Mutating a minibinder against a winged helix-turn-helix regulator

The target, a winged helix-turn-helix transcriptional regulator from Bacillota: MDPYLASLNEMFTTTYRSVLKVEEVMLRYLSNNSLTISEMHMLESIGKLGGDGTITDIAQDLEITPPSVTMAVKRLEKKGYITKDRSSVDGRRVRVRLTEAGRRAETAHRYFHRQMVRAVAGILEPAEREALLSALGRINEFMRQKVEEYDGARRENA

The starting binder, 84 residues long: MSEEESKQKKYQAFFSMMEELEVYFDNGGDEEKAEKLKKKMKKIVKLLPKEDRAEVLEIIDEMDEDNVEEKGSELFKVMLKIAQ

Computed backbone of the complex, before any changes:
């Protein structure tokens, strides 16, 4: 194997594990581990949609299935982080919004990430910061396309 | 509510107010609202050991639109260390 490719593979693996570990520490401080990483991302999406988001809107924002959103919304409602708004005028649409607890958790999570990003930027040289953003942007687009490709191949072979 | 859950809610509220404070400074600084947030944050300081209160209060008092990023990082480190 090309030594560069071997090093890149190791760096992907260790970086991914490190990010997950940081997220676990944050969730311990912010929710006493009552929220998973995916549930916190759900709260961010709900807050971003401003209380007007439906299950479908959230599913599109997070790029996951509506049944997955429905299950997570049910758990978050039981935990007291969100409420459902069932309009009597159009009773077929359910909008999801943050409770005060949900808003507080989501806002504190943004602050934690702000501090993490500041710390990471602080250990990098200016040229490294620019190069990192460029590389991550291309990698993220590549990975998004691979997910679509693998999902297409999986459905075709199913 | 357990003592641990109550303390955790206070830390969550504190960090939430820090994010709001930085957003206010980023948007040109609503000084009156920023001072109200600082007052609320100081009330949460009761969660801290007596020996750490002075340091936290000083950081909050020194915060302004020119240093909020630096002071926010400093305060975050102190609060995490205390919470451990």
């Amino acid at each position: 194997m090309d030594p560069y490719l071997a090093s890149l593979n190791e760096m992907f693996t260790t970086t991914y594990r490190s990010v997950l570990k940081v997220e676990e520490v944050m969730l311990r401080y912010l929710s006493n581990n009552s929220l998973t990483i995916s549930e916190m991302h759900m709260l961010e999406s709900i807050g971003k949609l401003g209380g007007d988001g439906t299950i479908t809107d959230i599913a599109q924002d997070l790029e996951i299935t509506p049944p997955s959103v429905t299950m997570a919304v049910k758990r978050l409602e039981k935990k007291g982080y969100i409420t459902k708004d069932r309009s009597s005028v159009d009773g077929r649409r359910v909008r999801v919004r943050l409770t005060e607890a949900g808003r507080r958790a989501e806002t504190a999570h943004r602050y934690f990430h702000r501090q993490m990003v500041r710390a990471v930027a602080g250990i990098l040289e200016p040229a490294e910061r620019e190069a990192l953003l460029s590389a991550l942007g291309r990698i993220n687009e590549f990975m998004r396309q691979k997910v679509e490709e693998y999902d297409g191949a999986r459905r075709e072979n199913a | 509510m357990s003592e641990e859950e109550s303390k955790q809610k206070k830390y969550q509220a504190f960090f939430s107010m820090m994010e709001e404070l930085e957003v206010y400074f980023d948007n040109g600084g609503d000084e009156e609202k920023a001072e109200k947030l600082k007052k609320k944050m100081k009330k949460i300081v009761k969660l801290l050991p007596k020996e750490d209160r002075a340091e936290v209060l000083e950081i909050i008092d020194e915060m302004d639109e020119d240093n909020v990023e630096e002071k926010g990082s400093e305060l975050f480190k102190v609060m995490l260390k205390i919470a451990q």

The site combines a helical patch around the target's Tyr29 with its arginine-rich helix running from Arg103 to Arg118. The binder faces it with helices 1 and 4. All structures and binding changes here are computed, not measured in the lab. Each trial mutates the best design so far and is compared with it.

1. Would we regret ordering arginine in place of Tyr11? Result: No, predicted binding improves greatly, and the mutation is kept. On helix 1, Tyr11 makes no steady contact, whereas Arg11 packs against the target's Arg28 and Tyr29. The binder's Phe15 also reaches the target's Leu30. The new packing, which suits arginine's long side chain, probably outweighs the like charge of Arg28.

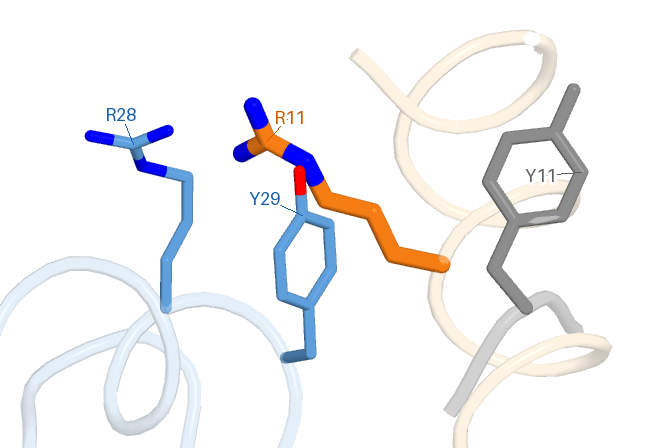
Arginine in place of Tyr11 beside the target's Arg28 and Tyr29, with the old binder laid onto the new pose, the old side chain gray, the new one orange and target residues blue. Each close-up shows one of several predicted models, with close polar atoms joined by dashes; the description keeps to bonds found in a majority of the models.

2. With glutamine in place of Glu22, does binding go down? Result: No, it is predicted to rise, and the mutation is kept. Both residues lie against the target's Thr107, Arg110 and Tyr111 from helix 1. Glutamine gives up salt bridges to Arg110 and Arg114 but hydrogen-bonds to the backbone of Tyr111, while the binder's Glu69 takes over Arg114. A neutral amide, able to donate a hydrogen bond, seems to suit this spot better than an acid.

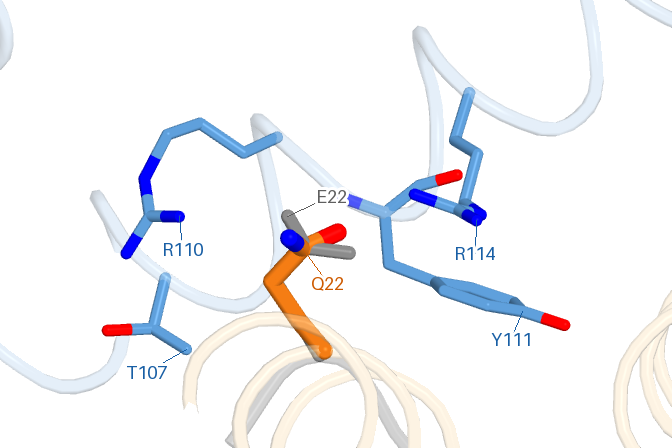
Glutamine in place of Glu22, with the target's Thr107, Arg110, Tyr111 and Arg114.

3. How does glutamate in place of Val23 rate? Result: Neutral in the prediction, so it is set aside. Val23, on helix 1, only grazes the target's Thr107, while glutamate forms a salt bridge with its Arg103. Water may compete for such a peripheral pair, leaving little net gain.

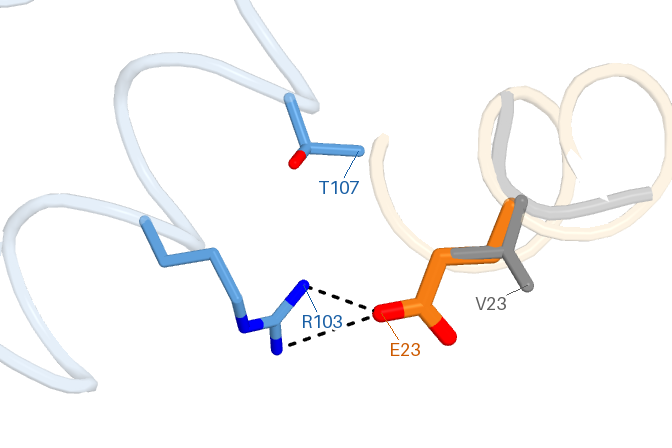
Glutamate in place of Val23, with the target's Arg103 and Thr107.

4. Would we regret valine in place of Glu19, methionine in place of Leu21 and glutamate in place of Val23? Result: No, predicted binding improves, and all three helix 1 mutations are kept. Glu19 touches the target's Thr107 and forms a salt bridge with Arg104; valine instead offers a compact nonpolar surface to Arg104 and Ala108. Met21 rests on the target's Tyr111 as leucine does, and Glu23 again pairs with Arg103. This trial alone cannot divide the credit.

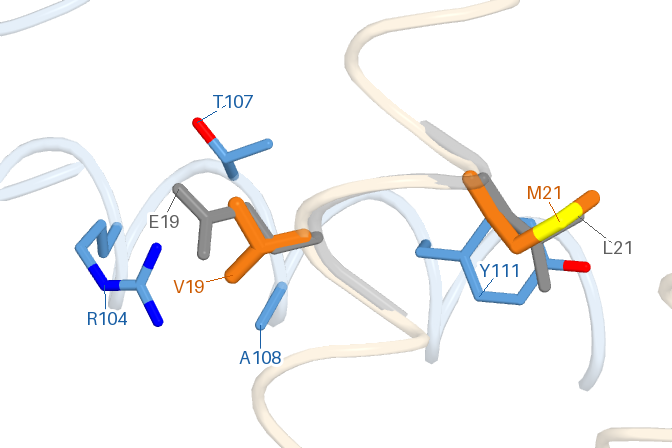
Valine in place of Glu19 and methionine in place of Leu21, with the target's Arg104, Thr107, Ala108 and Tyr111.

5. Does binding fall with leucine back in place of Met21? Result: No, it is predicted to stay level, and Met21 remains. Either hydrophobic side chain covers the target's Tyr111. Since Glu23 alone is also neutral, the gain in trial 4 probably comes from Val19, perhaps in combination with Glu23.

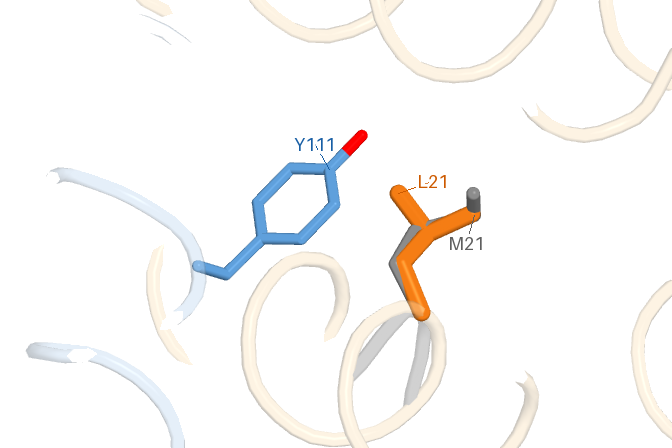
Leucine in place of Met21, with the target's Tyr111.

6. How does arginine in place of Glu23 rate? Result: Most likely neutral for predicted binding, so Glu23 stays. The salt bridge moves from the target's Arg103 to its Glu100, and the new positive charge sits near Arg104. With partners of both signs nearby, this position apparently accepts either charge.

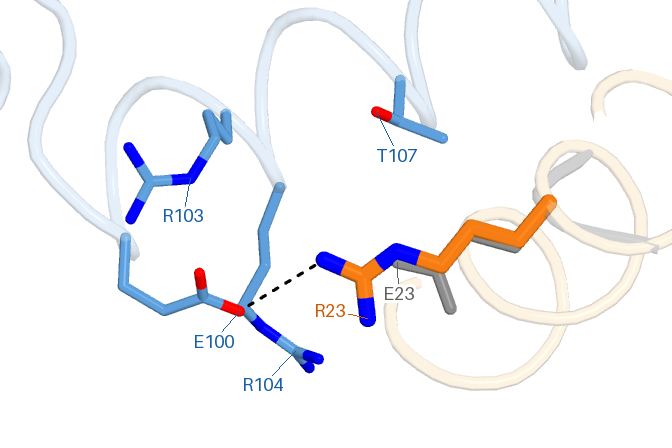
Arginine in place of Glu23, with the target's Glu100, Arg103, Arg104 and Thr107.

7. Would we regret isoleucine in place of Phe14, tyrosine in place of Glu69 and glycine in place of Ala83? Result: Probably; predicted binding worsens, and the set is dropped. Ile14, on helix 1, still meets the target's Tyr29. On helix 4, Tyr69 loses the salt bridge to the target's Arg114 and only brushes Arg118, while Gly83 keeps little contact with Tyr29. Thinner packing may outweigh the contacts gained elsewhere, but no single mutation can be blamed.

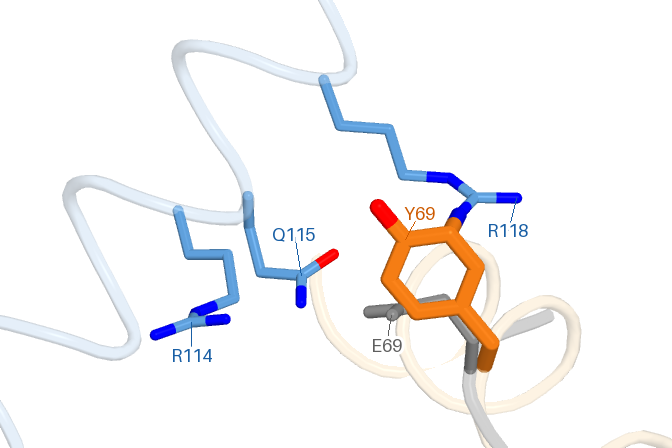
Tyrosine in place of Glu69, with the target's Arg114, Gln115 and Arg118.

8. With tryptophan in place of Glu23, does binding go down? Result: Yes, predicted binding drops sharply, and Glu23 stays. Tryptophan leaves the target's Arg103 and lies on Thr107. The missing salt bridge is an unlikely cause, since valine manages without it. The bulky ring more plausibly shifts helix 1: the binder's Ser16 loses its hydrogen bond to the target's Arg104, and Met18 loses contact with the target's Phe112.

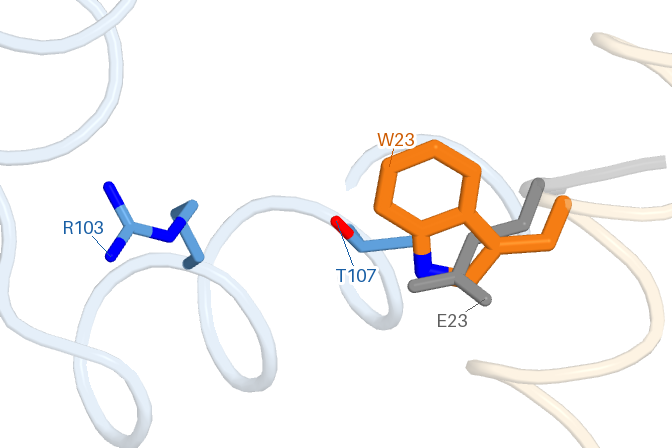
Tryptophan in place of Glu23, with the target's Arg103 and Thr107.

9. How does leucine in place of Phe25 rate? Result: Neutral as modelled, so Phe25 stays. From helix 1, both side chains press against the target's Tyr111 and Arg114. Hydrophobic cover seems sufficient here, with no need for an aromatic ring.

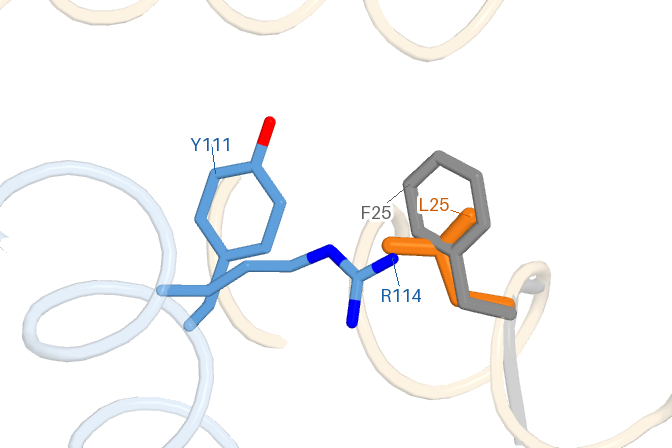
Leucine in place of Phe25, with the target's Tyr111 and Arg114.

10. Would we regret isoleucine in place of Leu80? Result: Not really; predicted binding is about the same, and Leu80 stays. Both isomers reach the target's Tyr29 from helix 4, so the branching appears to matter little.

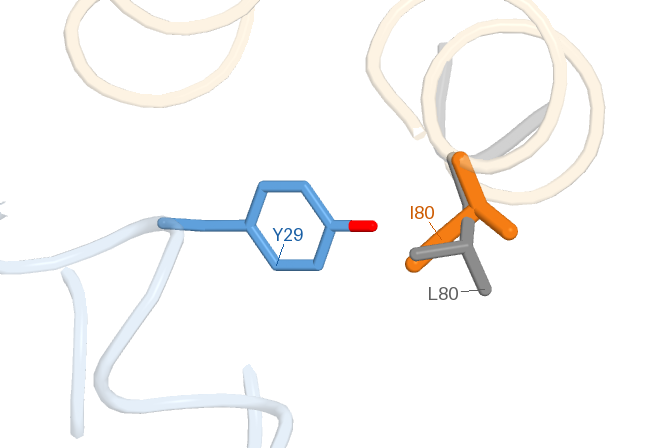
Isoleucine in place of Leu80, with the target's Tyr29.

11. Does binding fall with phenylalanine in place of Arg11, methionine in place of Phe14 and asparagine in place of Ser73? Result: Yes, it is predicted to fall, and none is kept. Phe11 holds the target's Tyr29 but loses Arg28, and Met14 slips off Tyr29. On helix 4, Asn73 keeps serine's hydrogen bond to the target's Gln115 but only packs against Arg118, no longer hydrogen-bonding to it. A looser grip around Tyr29 is a plausible cause, though the mutations are not separated.

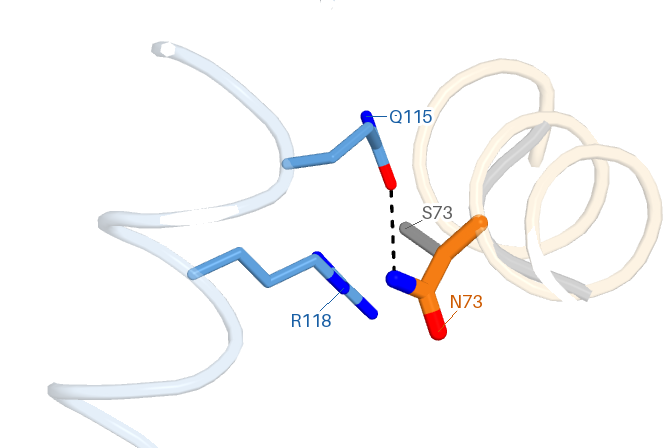
Asparagine in place of Ser73, with the target's Gln115 and Arg118.

12. How does arginine in place of Glu70 rate? Result: Expected to be neutral for binding, so Glu70 stays. This helix 4 glutamate only skims the target's Arg118, and arginine finds no lasting partner. The position is probably too peripheral for its charge to matter.

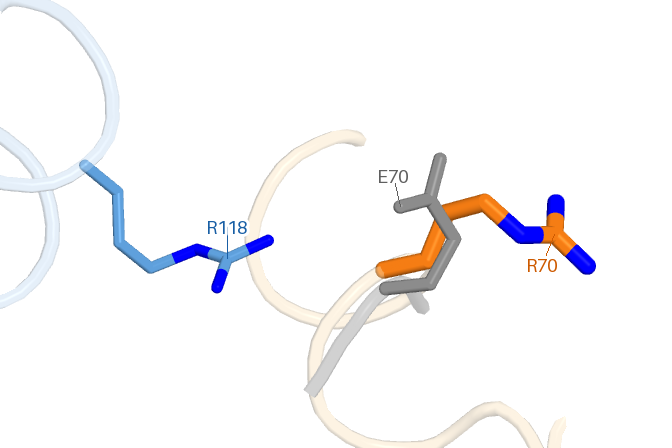
Arginine in place of Glu70, with the target's Arg118.

13. Would we regret aspartate in place of Ser16? Result: Not really; computed binding holds steady, and Ser16 stays. On helix 1, a hydrogen bond to the target's Arg104 becomes a salt bridge. The cost of stripping water from the acid may cancel the added attraction.

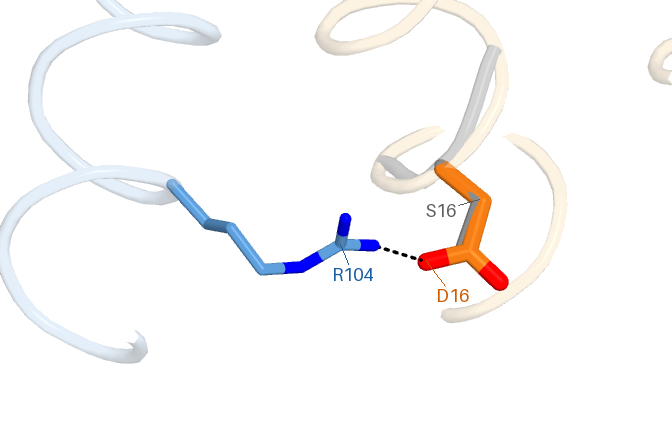
Aspartate in place of Ser16, with the target's Arg104.

14. Does binding go down with leucine in place of Met18, lysine in place of Gln22 and glutamate in place of Ala83? Result: Yes, it is predicted to fall steeply, and the set is dropped. Leu18, on helix 1, retains the target's Ala108, Tyr111 and Phe112, and Glu83 still touches Tyr29. Lys22 loses both the contact with the target's Arg110 and the hydrogen bond to the Tyr111 backbone. The binder's Asp26 also loses its salt bridge to Arg110, and Gly72 its hydrogen bond to Tyr111. A positive charge among target arginines is a reasonable suspect, but lysine is not tested alone.

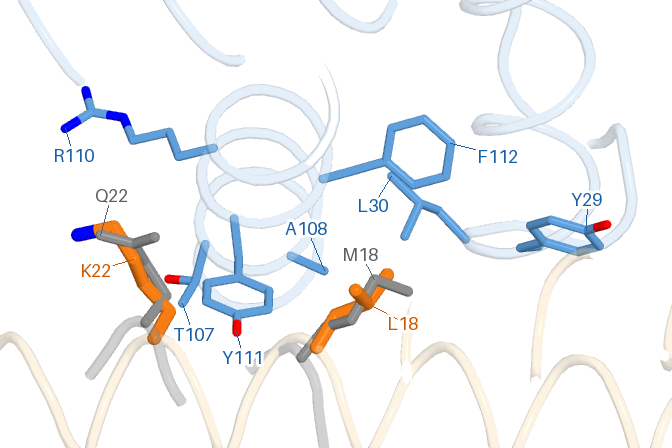
Leucine in place of Met18 and lysine in place of Gln22, with the target's Tyr29, Leu30, Thr107, Ala108, Arg110, Tyr111 and Phe112.

15. How do phenylalanine in place of Arg11, tyrosine in place of Phe15 and glycine in place of Glu69 rate together? Result: Most likely harmful to predicted binding, so none is kept. Phe11 again loses the target's Arg28. On helix 1, Tyr15 hydrogen-bonds to the backbone of the target's Ala105 but lets go of Leu30. Gly69 trades the Arg114 salt bridge and Arg118 packing for a backbone hydrogen bond to Arg118. Phe11 is shared with trial 11, which makes it suspect without isolating it.

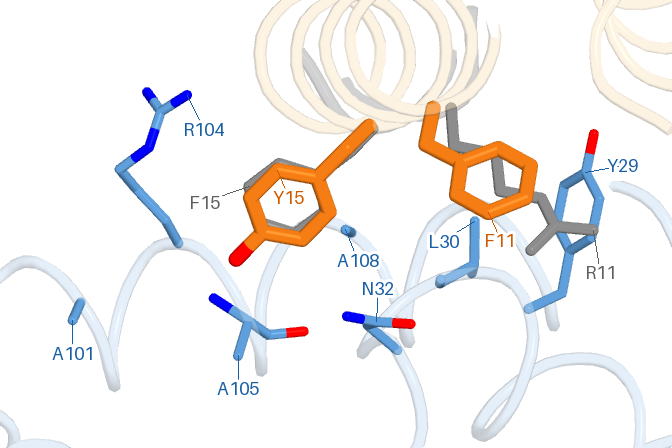
Tyrosine in place of Phe15 and phenylalanine in place of Arg11, with the target's Tyr29, Leu30, Asn32, Ala101, Arg104, Ala105 and Ala108.

16. Would we regret alanine in place of Ser73? Result: Not really; predicted binding stays much the same, and Ser73 remains. Alanine forfeits the hydrogen bonds to the target's Gln115 and Arg118 and simply rests against Arg118. Those bonds apparently add little.

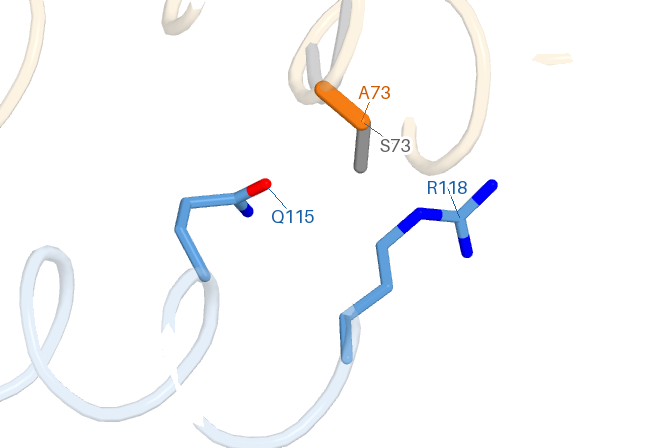
Alanine in place of Ser73, with the target's Gln115 and Arg118.

17. With glutamine in place of Glu69, does binding go down? Result: No, it is predicted to stay level, and Glu69 remains. The salt bridge to the target's Arg114 becomes a hydrogen bond, and packing on Arg118 survives. The charge itself therefore seems dispensable.

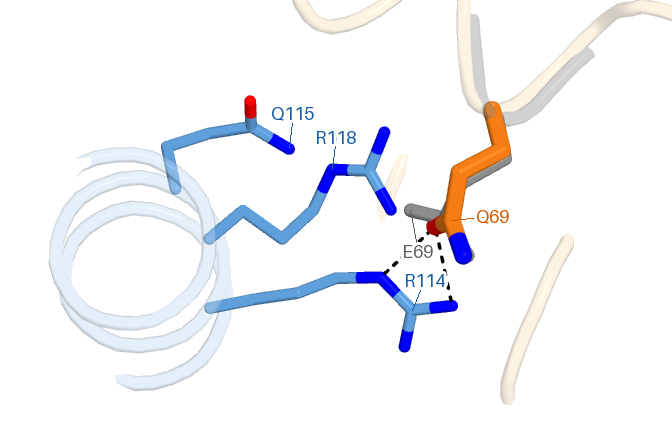
Glutamine in place of Glu69, with the target's Arg114, Gln115 and Arg118.

The best design overall comes from trial 4. It carries Arg11, Val19, Met21, Gln22 and Glu23, and is predicted to bind far better than the start, with a confidently modelled interface: MSEEESKQKKRQAFFSMMVEMQEYFDNGGDEEKAEKLKKKMKKIVKLLPKEDRAEVLEIIDEMDEDNVEEKGSELFKVMLKIAQ

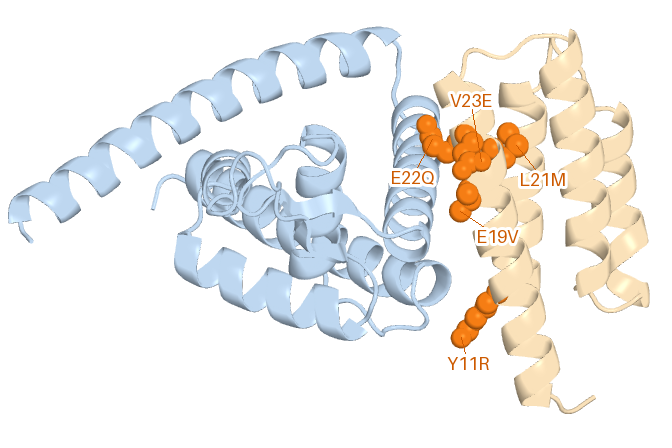
The whole final complex, with the target pale blue, the binder pale orange and the side chains that differ from the start as orange spheres.

The predictions favor a binder that packs around the target's Tyr29 and Tyr111. At Tyr29, the clearest gain comes from arginine at binder position 11, which also reaches Arg28, with Phe14, Leu80 and Ala83 alongside. At Tyr111, they favor glutamine at 22, surrounded by hydrophobic Met18, Met21, Phe25 and Phe76; leucine serves equally at 21 or 25. Between these patches, Phe15 and a small nonpolar residue at 19 cover the target's Arg104 and Ala108.

Despite the target's many arginines, adding acids at 16 or 23 brings no predicted gain, and neither the charge at 69 nor the hydrogen bonds at 73 appear necessary. The predictions argue against tryptophan at 23. Less certainly, because they appear only in combinations, they also disfavor lysine at 22, phenylalanine at 11 and mutations that thin the packing on the target's Tyr29.